# A minibinder against pyridoxamine 5'-phosphate oxidase family protein

The target was a pyridoxamine 5'-phosphate oxidase family protein from an Acidimicrobiia bacterium, possibly one domain of it.

Target sequence: MTWDDFVQGARQVSWLVFVGTSQPNGRPHVAPVAPGFTDHTIWFATRTGSRKFRNLSENPMVAFHWPVGGTEGPGELFARGRAKLHTALEDRQRLWSAGVLPYDLAGFFGSPETPDLAFVETAVEHASILGPDFQRRTYRP

The site included a helix bearing Gly107, Phe108 and Phe109, loop residues Trp15, Leu16 and Tyr103, a strand through Pro32, and the basic residues Arg47 and Lys52. The binder had 87 residues and met the site with helices 1, 2 and 4 and its C-terminus.

Starting binder: SDFYEDFLKDAGLDDDEVEEFASELYDVVSDVRESLKNGDDSSEKSLYERAVSIFKKILEALKKKDDPVSIKIVTDFKEFFLSIFFD

A model of the two together, with the target as the first chain:
């Protein structure tokens, strides 16, 4: 399975994904984000005060599972990788303008100058779709 | 055009519903951003309850149209909205 195949599969399920992160004590956290996709990469925006951001600043390991369901969709659709956090103003301005996310950031964050805006860049290490035919297709960079 | 108006229109709400609910969403977002700028946690619960109440009205309006695809889209949008502002 190619990266483009995975992205197409993910977009057919939902524009939303659940992101899993770990607290320093091992406690898991799961929250919804709106993903953007570039080559091998899953993007999302968050606030620096959020649990998911604080978790990733301590442990960059991150996982994503799409909200699969129904009788005709995939049984499983997930990715995992390693996060890089972008908080500097210059990086926020660049990533905002590059359009790495599929929605109007201004409606949620106001502007790239908003001080608690962060972009999360996930380098994907493994992704998988379990189809309704019980065949597993995998992606690795 | 206003992002909330465009989203609600695409979800299938009529013009009056779009105008009302987009205005309510914009107002709660404005108040949340002001609260966050000031580091003021005292309003967080009431702002959360306002947001949930607005989405409840939107979903009730969509249920009258019997469109399960739009209901799922708006439900997912609600979860994302709350995560952005109240995580």
């Amino acid at each position: 399975m190619t990266w483009d195949d995975f992205v197409q599969g993910a977009r057919q399920v939902s524009w939303l994904v659940f992101v899993g992160t770990s607290q320093p004590n091992g406690r898991p956290h799961v929250a919804p984000v709106a993903p953007g996709f570039t080559d091998h990469t899953i993007w999302f925006a968050t606030r620096t005060g959020s649990r998911k951001f604080r978790n990733l600043s301590e442990n960059p390991m991150v996982a994503f599972h799409w909200p699969v369901g129904g009788t005709e969709g995939p049984g499983e659709l997930f990715a995992r990788g390693r996060a890089k956090l972008h908080t500097a103003l210059e990086d926020r301005q660049r990533l905002w303008s590059a359009g790495v996310l599929p929605y109007d950031l201004a409606g949620f964050f106001g502007s790239p100058e908003t001080p608690d805006l962060a972009f999360v860049e996930t380098a994907v290490e493994h992704a998988s779709i379990l189809g309704p035919d019980f065949q597993r297709r995998t992606y690795r960079p | 055009s206003d992002f909330y108006e465009d989203f609600l229109k695409d979800a299938g709400l009529d013009d009056d519903e779009v105008e009302e609910f987009a205005s309510e969403l914009y107002d709660v977002v404005s108040d949340v951003r002001e609260s966050l700028k000031n580091g003021d946690d005292s309003s967080e619960k009431s702002l959360y309850e306002r947001a949930v109440s607005i989405f409840k009205k939107i979903l009730e309006a969509l249920k009258k149209k019997d469109d399960p695809v739009s209901i799922k889209i708006v439900t997912d949008f609600k979860e994302f909205f709350l995560s952005i502002f109240f995580d």

All structures and effects here came from computational prediction, and none was confirmed by experiment. Each mutant was built from the current lead, the best design up to that point, and compared with it.

## Helix 4 and its neighbours

The first mutant combined D10Q, I84L and F85M. Binder Asp10 had no lasting target contact, Ile84 lay against target Phe108 and Phe109, and Phe85 touched target Arg47 and Phe108. Predicted affinity was essentially unchanged, and the starting design remained the lead. Leu84 reproduced the old contacts, while Met85 kept only Phe108. Both remained hydrophobic, which probably suited this aromatic patch.

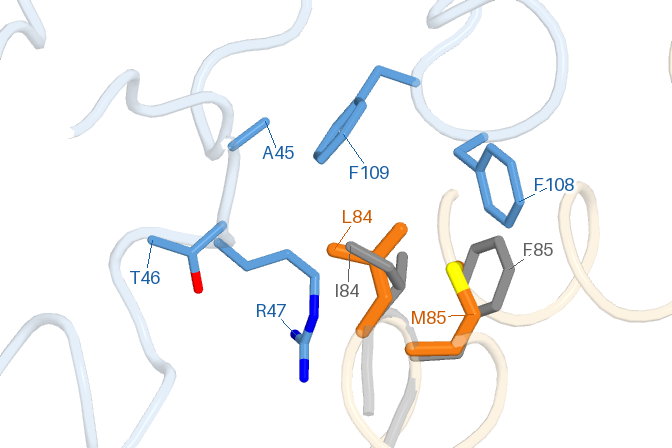
I84L and F85M near target Arg47, Phe108 and Phe109, with old side chains gray, new ones orange and target residues blue. Dashes in these pictures mark polar contacts in a single prediction; the text counts only contacts that most of the models share.

Next came F3Q, L36M, F80Y and D87E. Binder Phe3 had touched target Asp104 and Phe108, Leu36 had met Arg47, and Asp87 had formed a salt bridge with Lys52. Binder Phe80 had sat among target Trp15, Val33, Ala34, Tyr103 and Phe108. The predicted effect was strongly negative, with no reliable binding mode. A hydroxyl in the largely nonpolar pocket around position 80 may have been costly, as may the loss of the ring at position 3.

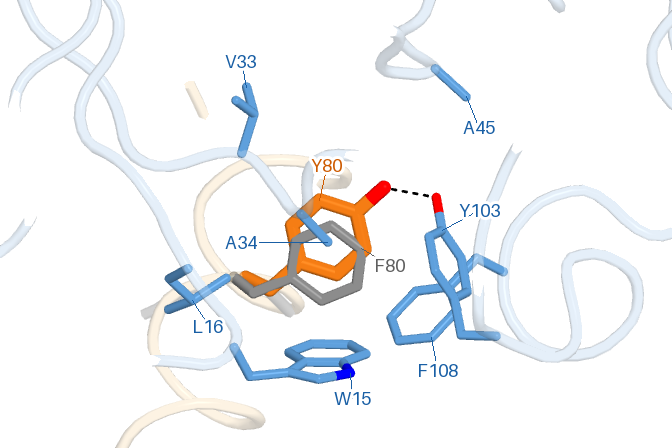
F80Y among target Trp15, Val33, Ala34, Tyr103 and Phe108.

E79A, S83D and I84L followed. Binder Glu79 had only grazed target Pro32, Ser83 had hydrogen-bonded to the Pro32 backbone and to Lys52, and Ile84 had rested on Phe108 and Phe109. This mutant came out ahead in the prediction and became the lead. Ala79 settled against Pro32, Leu84 kept the old contacts, and Asp83 formed a salt bridge with Lys52. That charge pairing was a plausible source of the gain, although it was not tested alone.

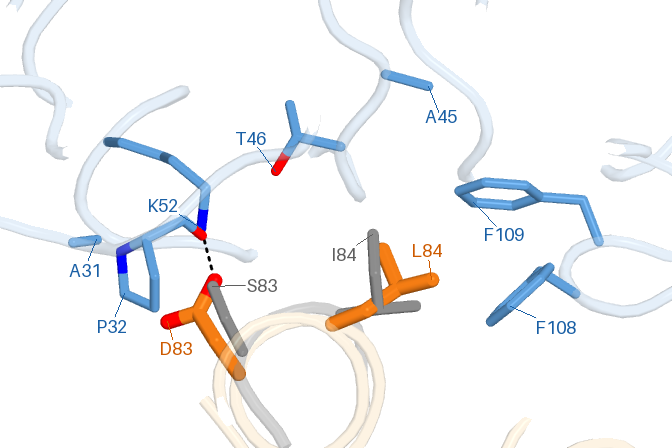
I84L and S83D beside target Pro32, Lys52, Phe108 and Phe109.

## Helix 1 and the surface around target Phe108

Y4H changed a single binder residue, a tyrosine that had hydrogen-bonded to the backbone of target Gly107 and leaned on Phe108. Predicted affinity decreased sharply, and the complex could not be modelled with confidence. The smaller, more polar histidine probably covered this surface poorly.

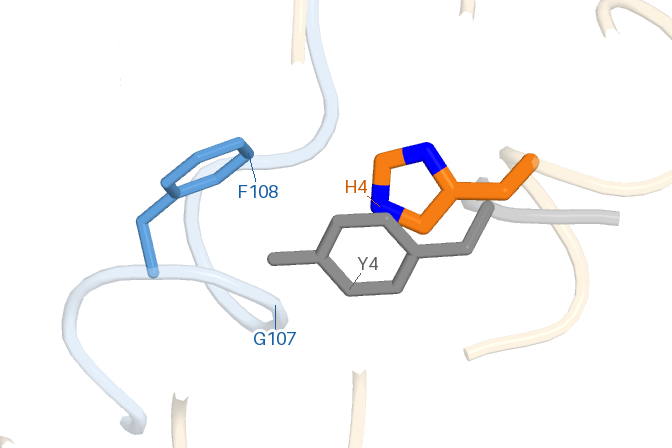
Y4H, overlaid on the lead's pose, beside target Gly107 and Phe108.

Another mutant carried F3V, L36H, S43K and V69E. Binder Phe3 had touched target Tyr103, Asp104 and Phe108, Leu36 had met Arg47, and Ser43 and Val69 had made no persistent contact. The set was predicted to boost binding greatly, and all four mutations were carried forward. Val3 touched target Asp104, Gly107 and Phe108, His36 stayed against Arg47, and Lys43 and Glu69 remained out of contact. The smaller valine may have let helix 1 sit more snugly, but the contacts did little to explain so large a gain.

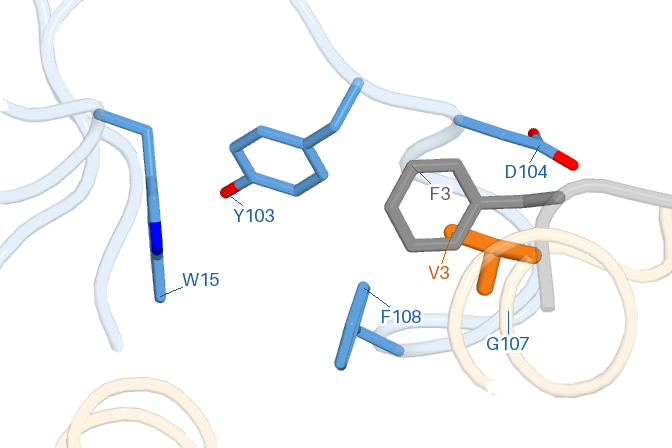
F3V with target Tyr103, Asp104, Gly107 and Phe108.

F85M was then made alone, replacing a binder phenylalanine that lay against target Phe108. It was superior by the score and became the current lead. Met85 kept that contact, and binder Val29 and Phe81 also reached Phe108, while Phe77 drew away. Flexible methionine may have let its neighbours close around the target's ring. The first mutant had included F85M without a net gain, so its benefit apparently depended on the surrounding sequence.

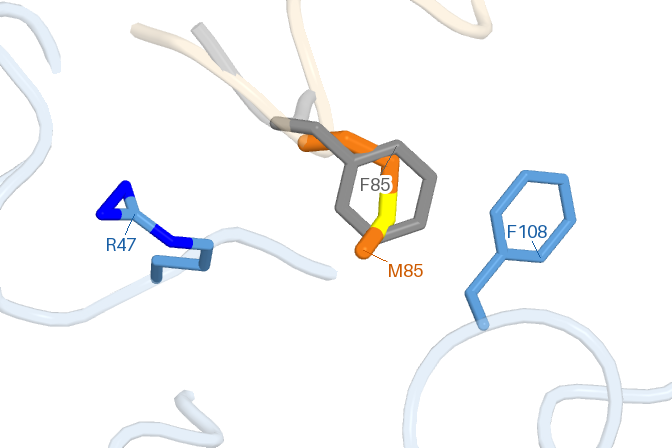
F85M next to target Arg47 and Phe108.

Y4H was made on this lead too, where binder Tyr4 covered target Gly107 and Phe108 and retained its hydrogen bond to the Gly107 backbone. The mutant came out far behind in the prediction, with no dependable placement on the target. The changes elsewhere had evidently not compensated for losing the larger ring.

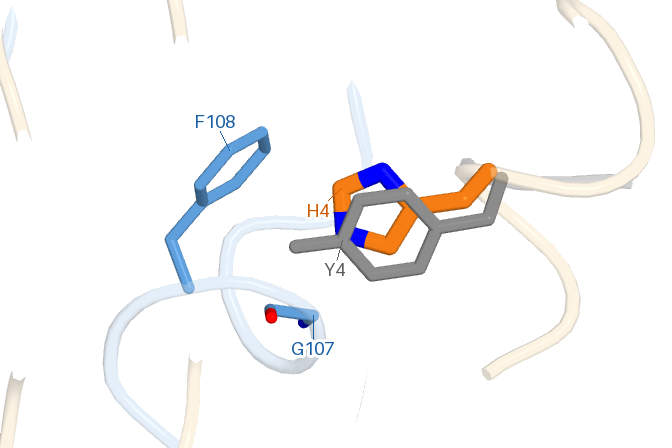
Y4H superimposed on the lead's pose, with target Gly107 and Phe108.

Y4H was also combined with K37A and D41E. Binder Tyr4 had the same contacts with target Gly107 and Phe108, whereas Lys37 and Asp41 had no stable ones. The predicted effect was strongly negative, and the binding mode was again uncertain. Histidine at position 4 was enough to account for this, given its effect alone.

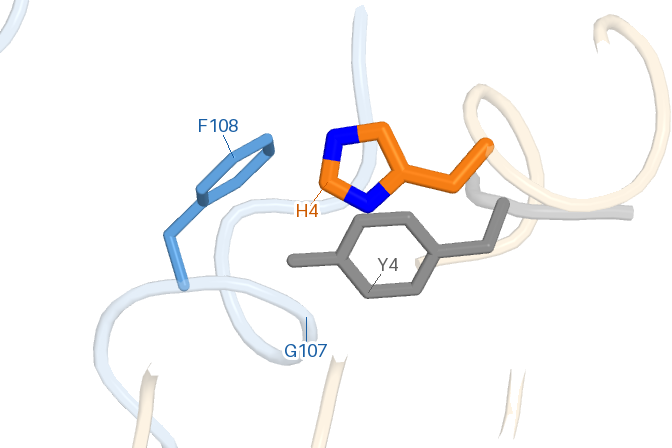
Y4H near target Gly107 and Phe108, laid over the lead's pose.

V3L, R33K and F81W came together. Binder Val3 and Phe81 had both touched target Phe108, while binder Arg33 had hydrogen-bonded to its backbone and rested on Phe109. The combination was predicted to diminish binding severely, leaving no credible arrangement of the complex. Two larger side chains could have crowded Phe108, and lysine lacks arginine's broad hydrogen-bonding group. These possibilities could not be separated.

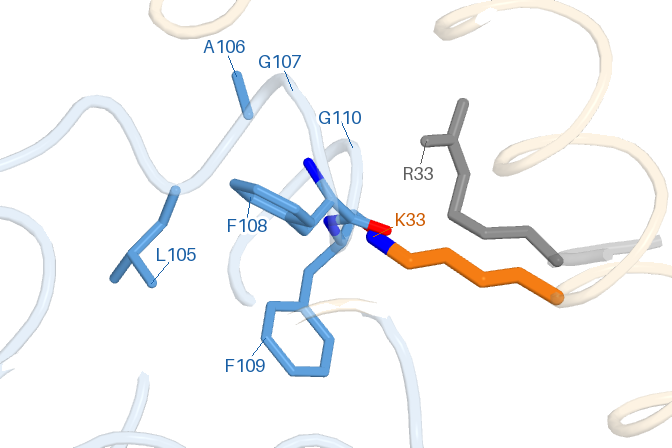
R33K, placed on the lead's pose, beside target Ala106, Gly107, Phe108 and Phe109.

## The Trp15 pocket and the basic edge of the target

The next mutations were H36Q, F77H and D83E. Binder His36 had lain against target Arg47, Phe77 had brushed Trp15 and Phe108, and Asp83 had touched Pro32 and paired with Lys52. This mutant was markedly inferior by the score. Yet Gln36 still met Arg47, His77 touched Trp15, and Glu83 kept the salt bridge and added target Ala31. Binder Phe80 lost target Leu16, but the contacts offered little explanation. A polar residue at position 77 may have disturbed the binder's own packing.

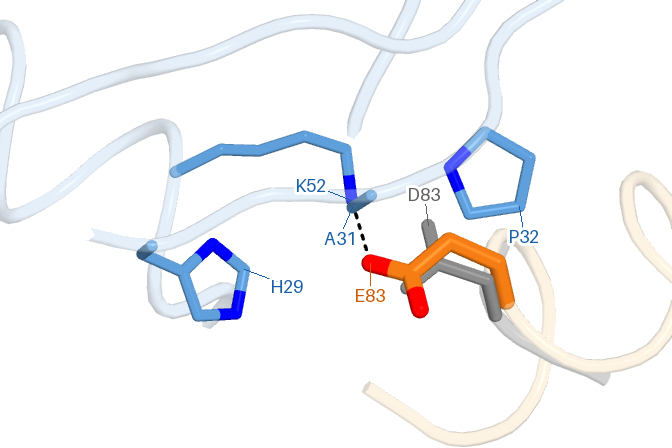
D83E with target Ala31, Pro32 and Lys52.

R33K, F80M, F81L and D87Y were tried as a group. Binder Arg33 and Phe81 had engaged target Phe108, and Phe80 had filled the pocket by Trp15. Binder Asp87 had paired with target Lys52, touched Ser50, and hydrogen-bonded to Arg47 and Arg51. Predicted affinity decreased steeply, and no trustworthy pose emerged. Removing two aromatic rings probably thinned the hydrophobic centre, though the changes to the arginine and aspartate could also have contributed.

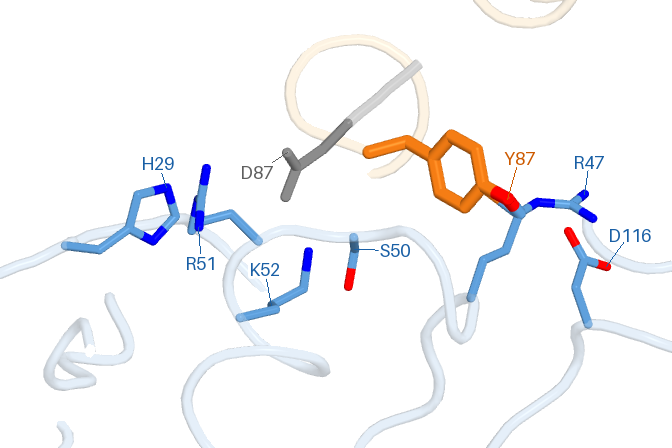
D87Y near target Arg47, Ser50, Arg51 and Lys52.

Y26E, F80H and D87P formed another mutant. Binder Tyr26 had no regular target contact, Phe80 occupied the Trp15 pocket, and Asp87 paired with target Lys52. The prediction put it far behind the lead. His80 gained a hydrogen bond to target Tyr103 but lost Leu16 and Val33. Pro87 touched Arg47 and Ser50 without a salt bridge, and Glu26 made no contact. Several binder contacts with Phe108 also disappeared. The new hydrogen bond was probably a poor exchange for nonpolar packing, although F80H was not isolated.

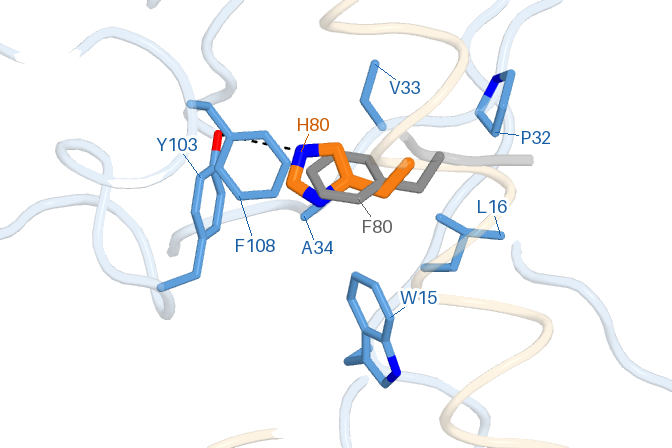
F80H amid target Trp15, Leu16, Val33, Tyr103 and Phe108.

## The rim of the interface and beyond

Y4F, S30A, L84I and D87G were introduced together. Binder Tyr4 had engaged target Gly107 and Phe108, Leu84 had touched Phe108 and Phe109, and Asp87 had paired with Lys52. Ser30 had no consistent contact. The predicted effect was neutral, and the lead was retained. Phe4 kept the packing without the hydrogen bond, Ile84 met the same rings, and Ala30 stayed clear. Gly87 made only a backbone hydrogen bond with target Arg51. In this combination, both the tyrosine hydroxyl and the terminal side-chain salt bridge appeared dispensable.

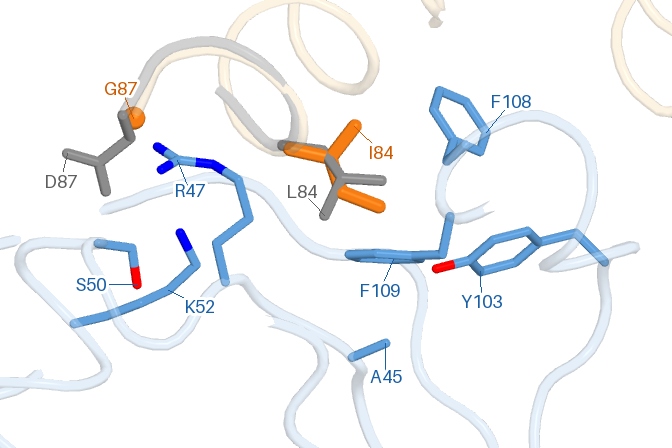
L84I and D87G near target Arg47, Lys52, Phe108 and Phe109.

S42A altered a serine in binder helix 3 that had no sustained contact with the target. Predicted affinity held level, so the mutation was not kept. The alanine was likewise away from the interface, which probably explained the lack of effect.

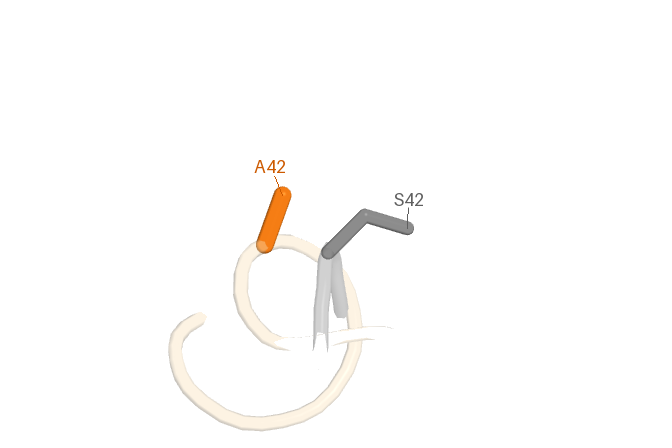
S42A, with no target residue near enough to show.

V3F, Y4F and S35A were then combined. Binder Val3 had touched target Phe108, Tyr4 had engaged Gly107 and Phe108, and Ser35 had no lasting contact. The mutant was inferior by the score. Phe3 reached target Tyr103, Asp104 and Phe108, but Phe4 kept only Phe108, and Ala35 made no contact. Since Y4F had been tolerated beside valine, the bulkier residue at position 3 may have pushed its neighbour off Gly107.

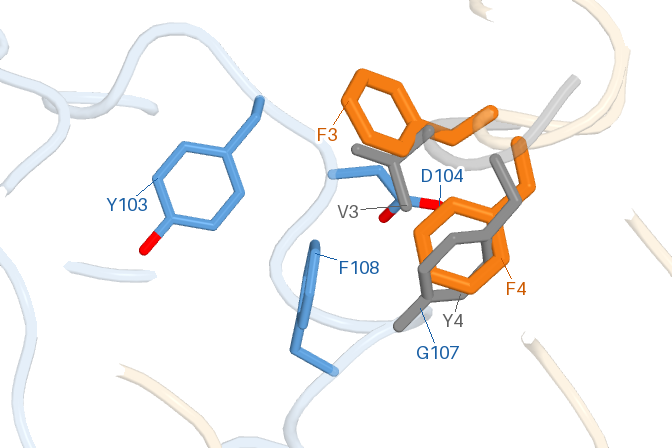
V3F and Y4F against target Tyr103, Asp104, Gly107 and Phe108.

A further mutant contained V3L, Y4S, L84D and D87N. Binder Val3, Tyr4 and Leu84 had all touched target Phe108, and Asp87 had paired with Lys52. These mutations were predicted to diminish binding drastically, and the binder's position became uncertain. Likely causes were the missing ring at position 4 and a charge at position 84, facing two target phenylalanines.

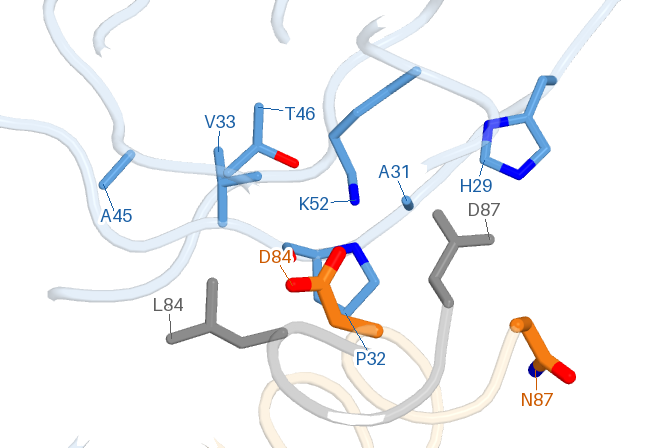
D87N and L84D, overlaid on the lead's pose, near target Pro32, Val33, Ala45 and Lys52.

K37A was made alone, at a lysine in binder helix 2 with no enduring target contact. The mutant drew level in the prediction and was not adopted. Ala37 made no contact either, suggesting that this charge mattered little to the interface.

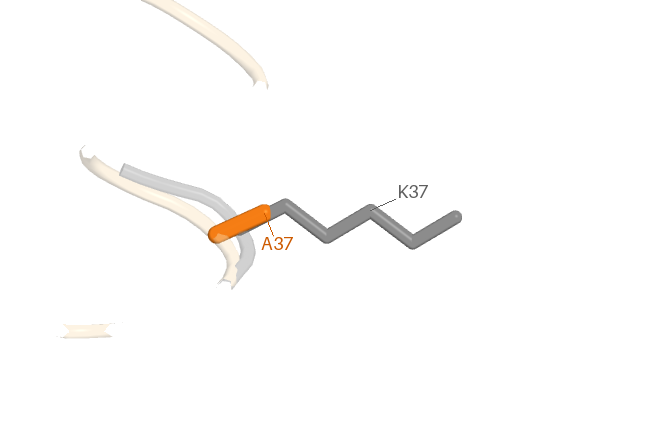
K37A, with no target residue within drawing range.

## The binder as a whole

The best design was the lead established by F85M. It carried F3V, L36H, S43K, V69E, E79A, S83D, I84L and F85M, came out far ahead of the start in the prediction, and had a confidently modelled interface.

Final binder: SDVYEDFLKDAGLDDDEVEEFASELYDVVSDVRESHKNGDDSKEKSLYERAVSIFKKILEALKKKDDPESIKIVTDFKAFFLDLMFD

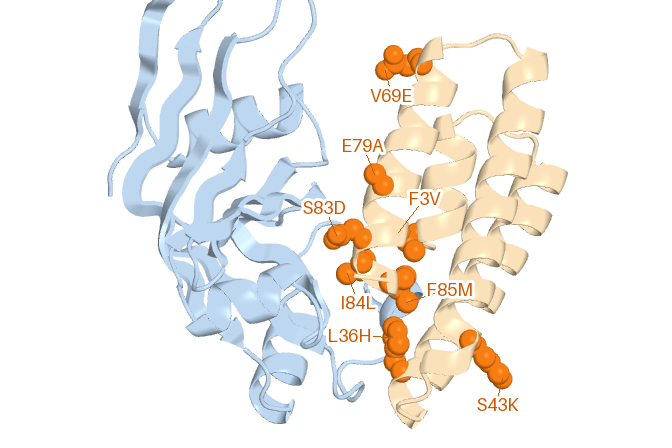
The final complex, with the target pale blue, the binder pale orange and side chains that differ from the start as orange spheres.

The predictions favored a hydrophobic enclosure for target Phe108, built from binder Val3, Tyr4, Val29, Phe80, Phe81, Leu84 and Met85. Position 4 needed a large aromatic ring, preferably beside a small residue at position 3. Position 84 accepted leucine or isoleucine, and methionine edged out phenylalanine at 85 in the later background. Binder Phe80 also filled the pocket by target Trp15, and every mutant that replaced it scored far lower, always alongside other mutations.

Around this centre, the predictions favored binder Asp83 opposite target Lys52 and Arg33 at the Phe108 backbone, although neither was tested alone. The side chain of binder Asp87 appeared less important. The clearest thing to avoid was histidine at position 4. Combinations that put polar residues at positions 77, 80 or 84, or larger ones at 3 and 81, were also disfavored.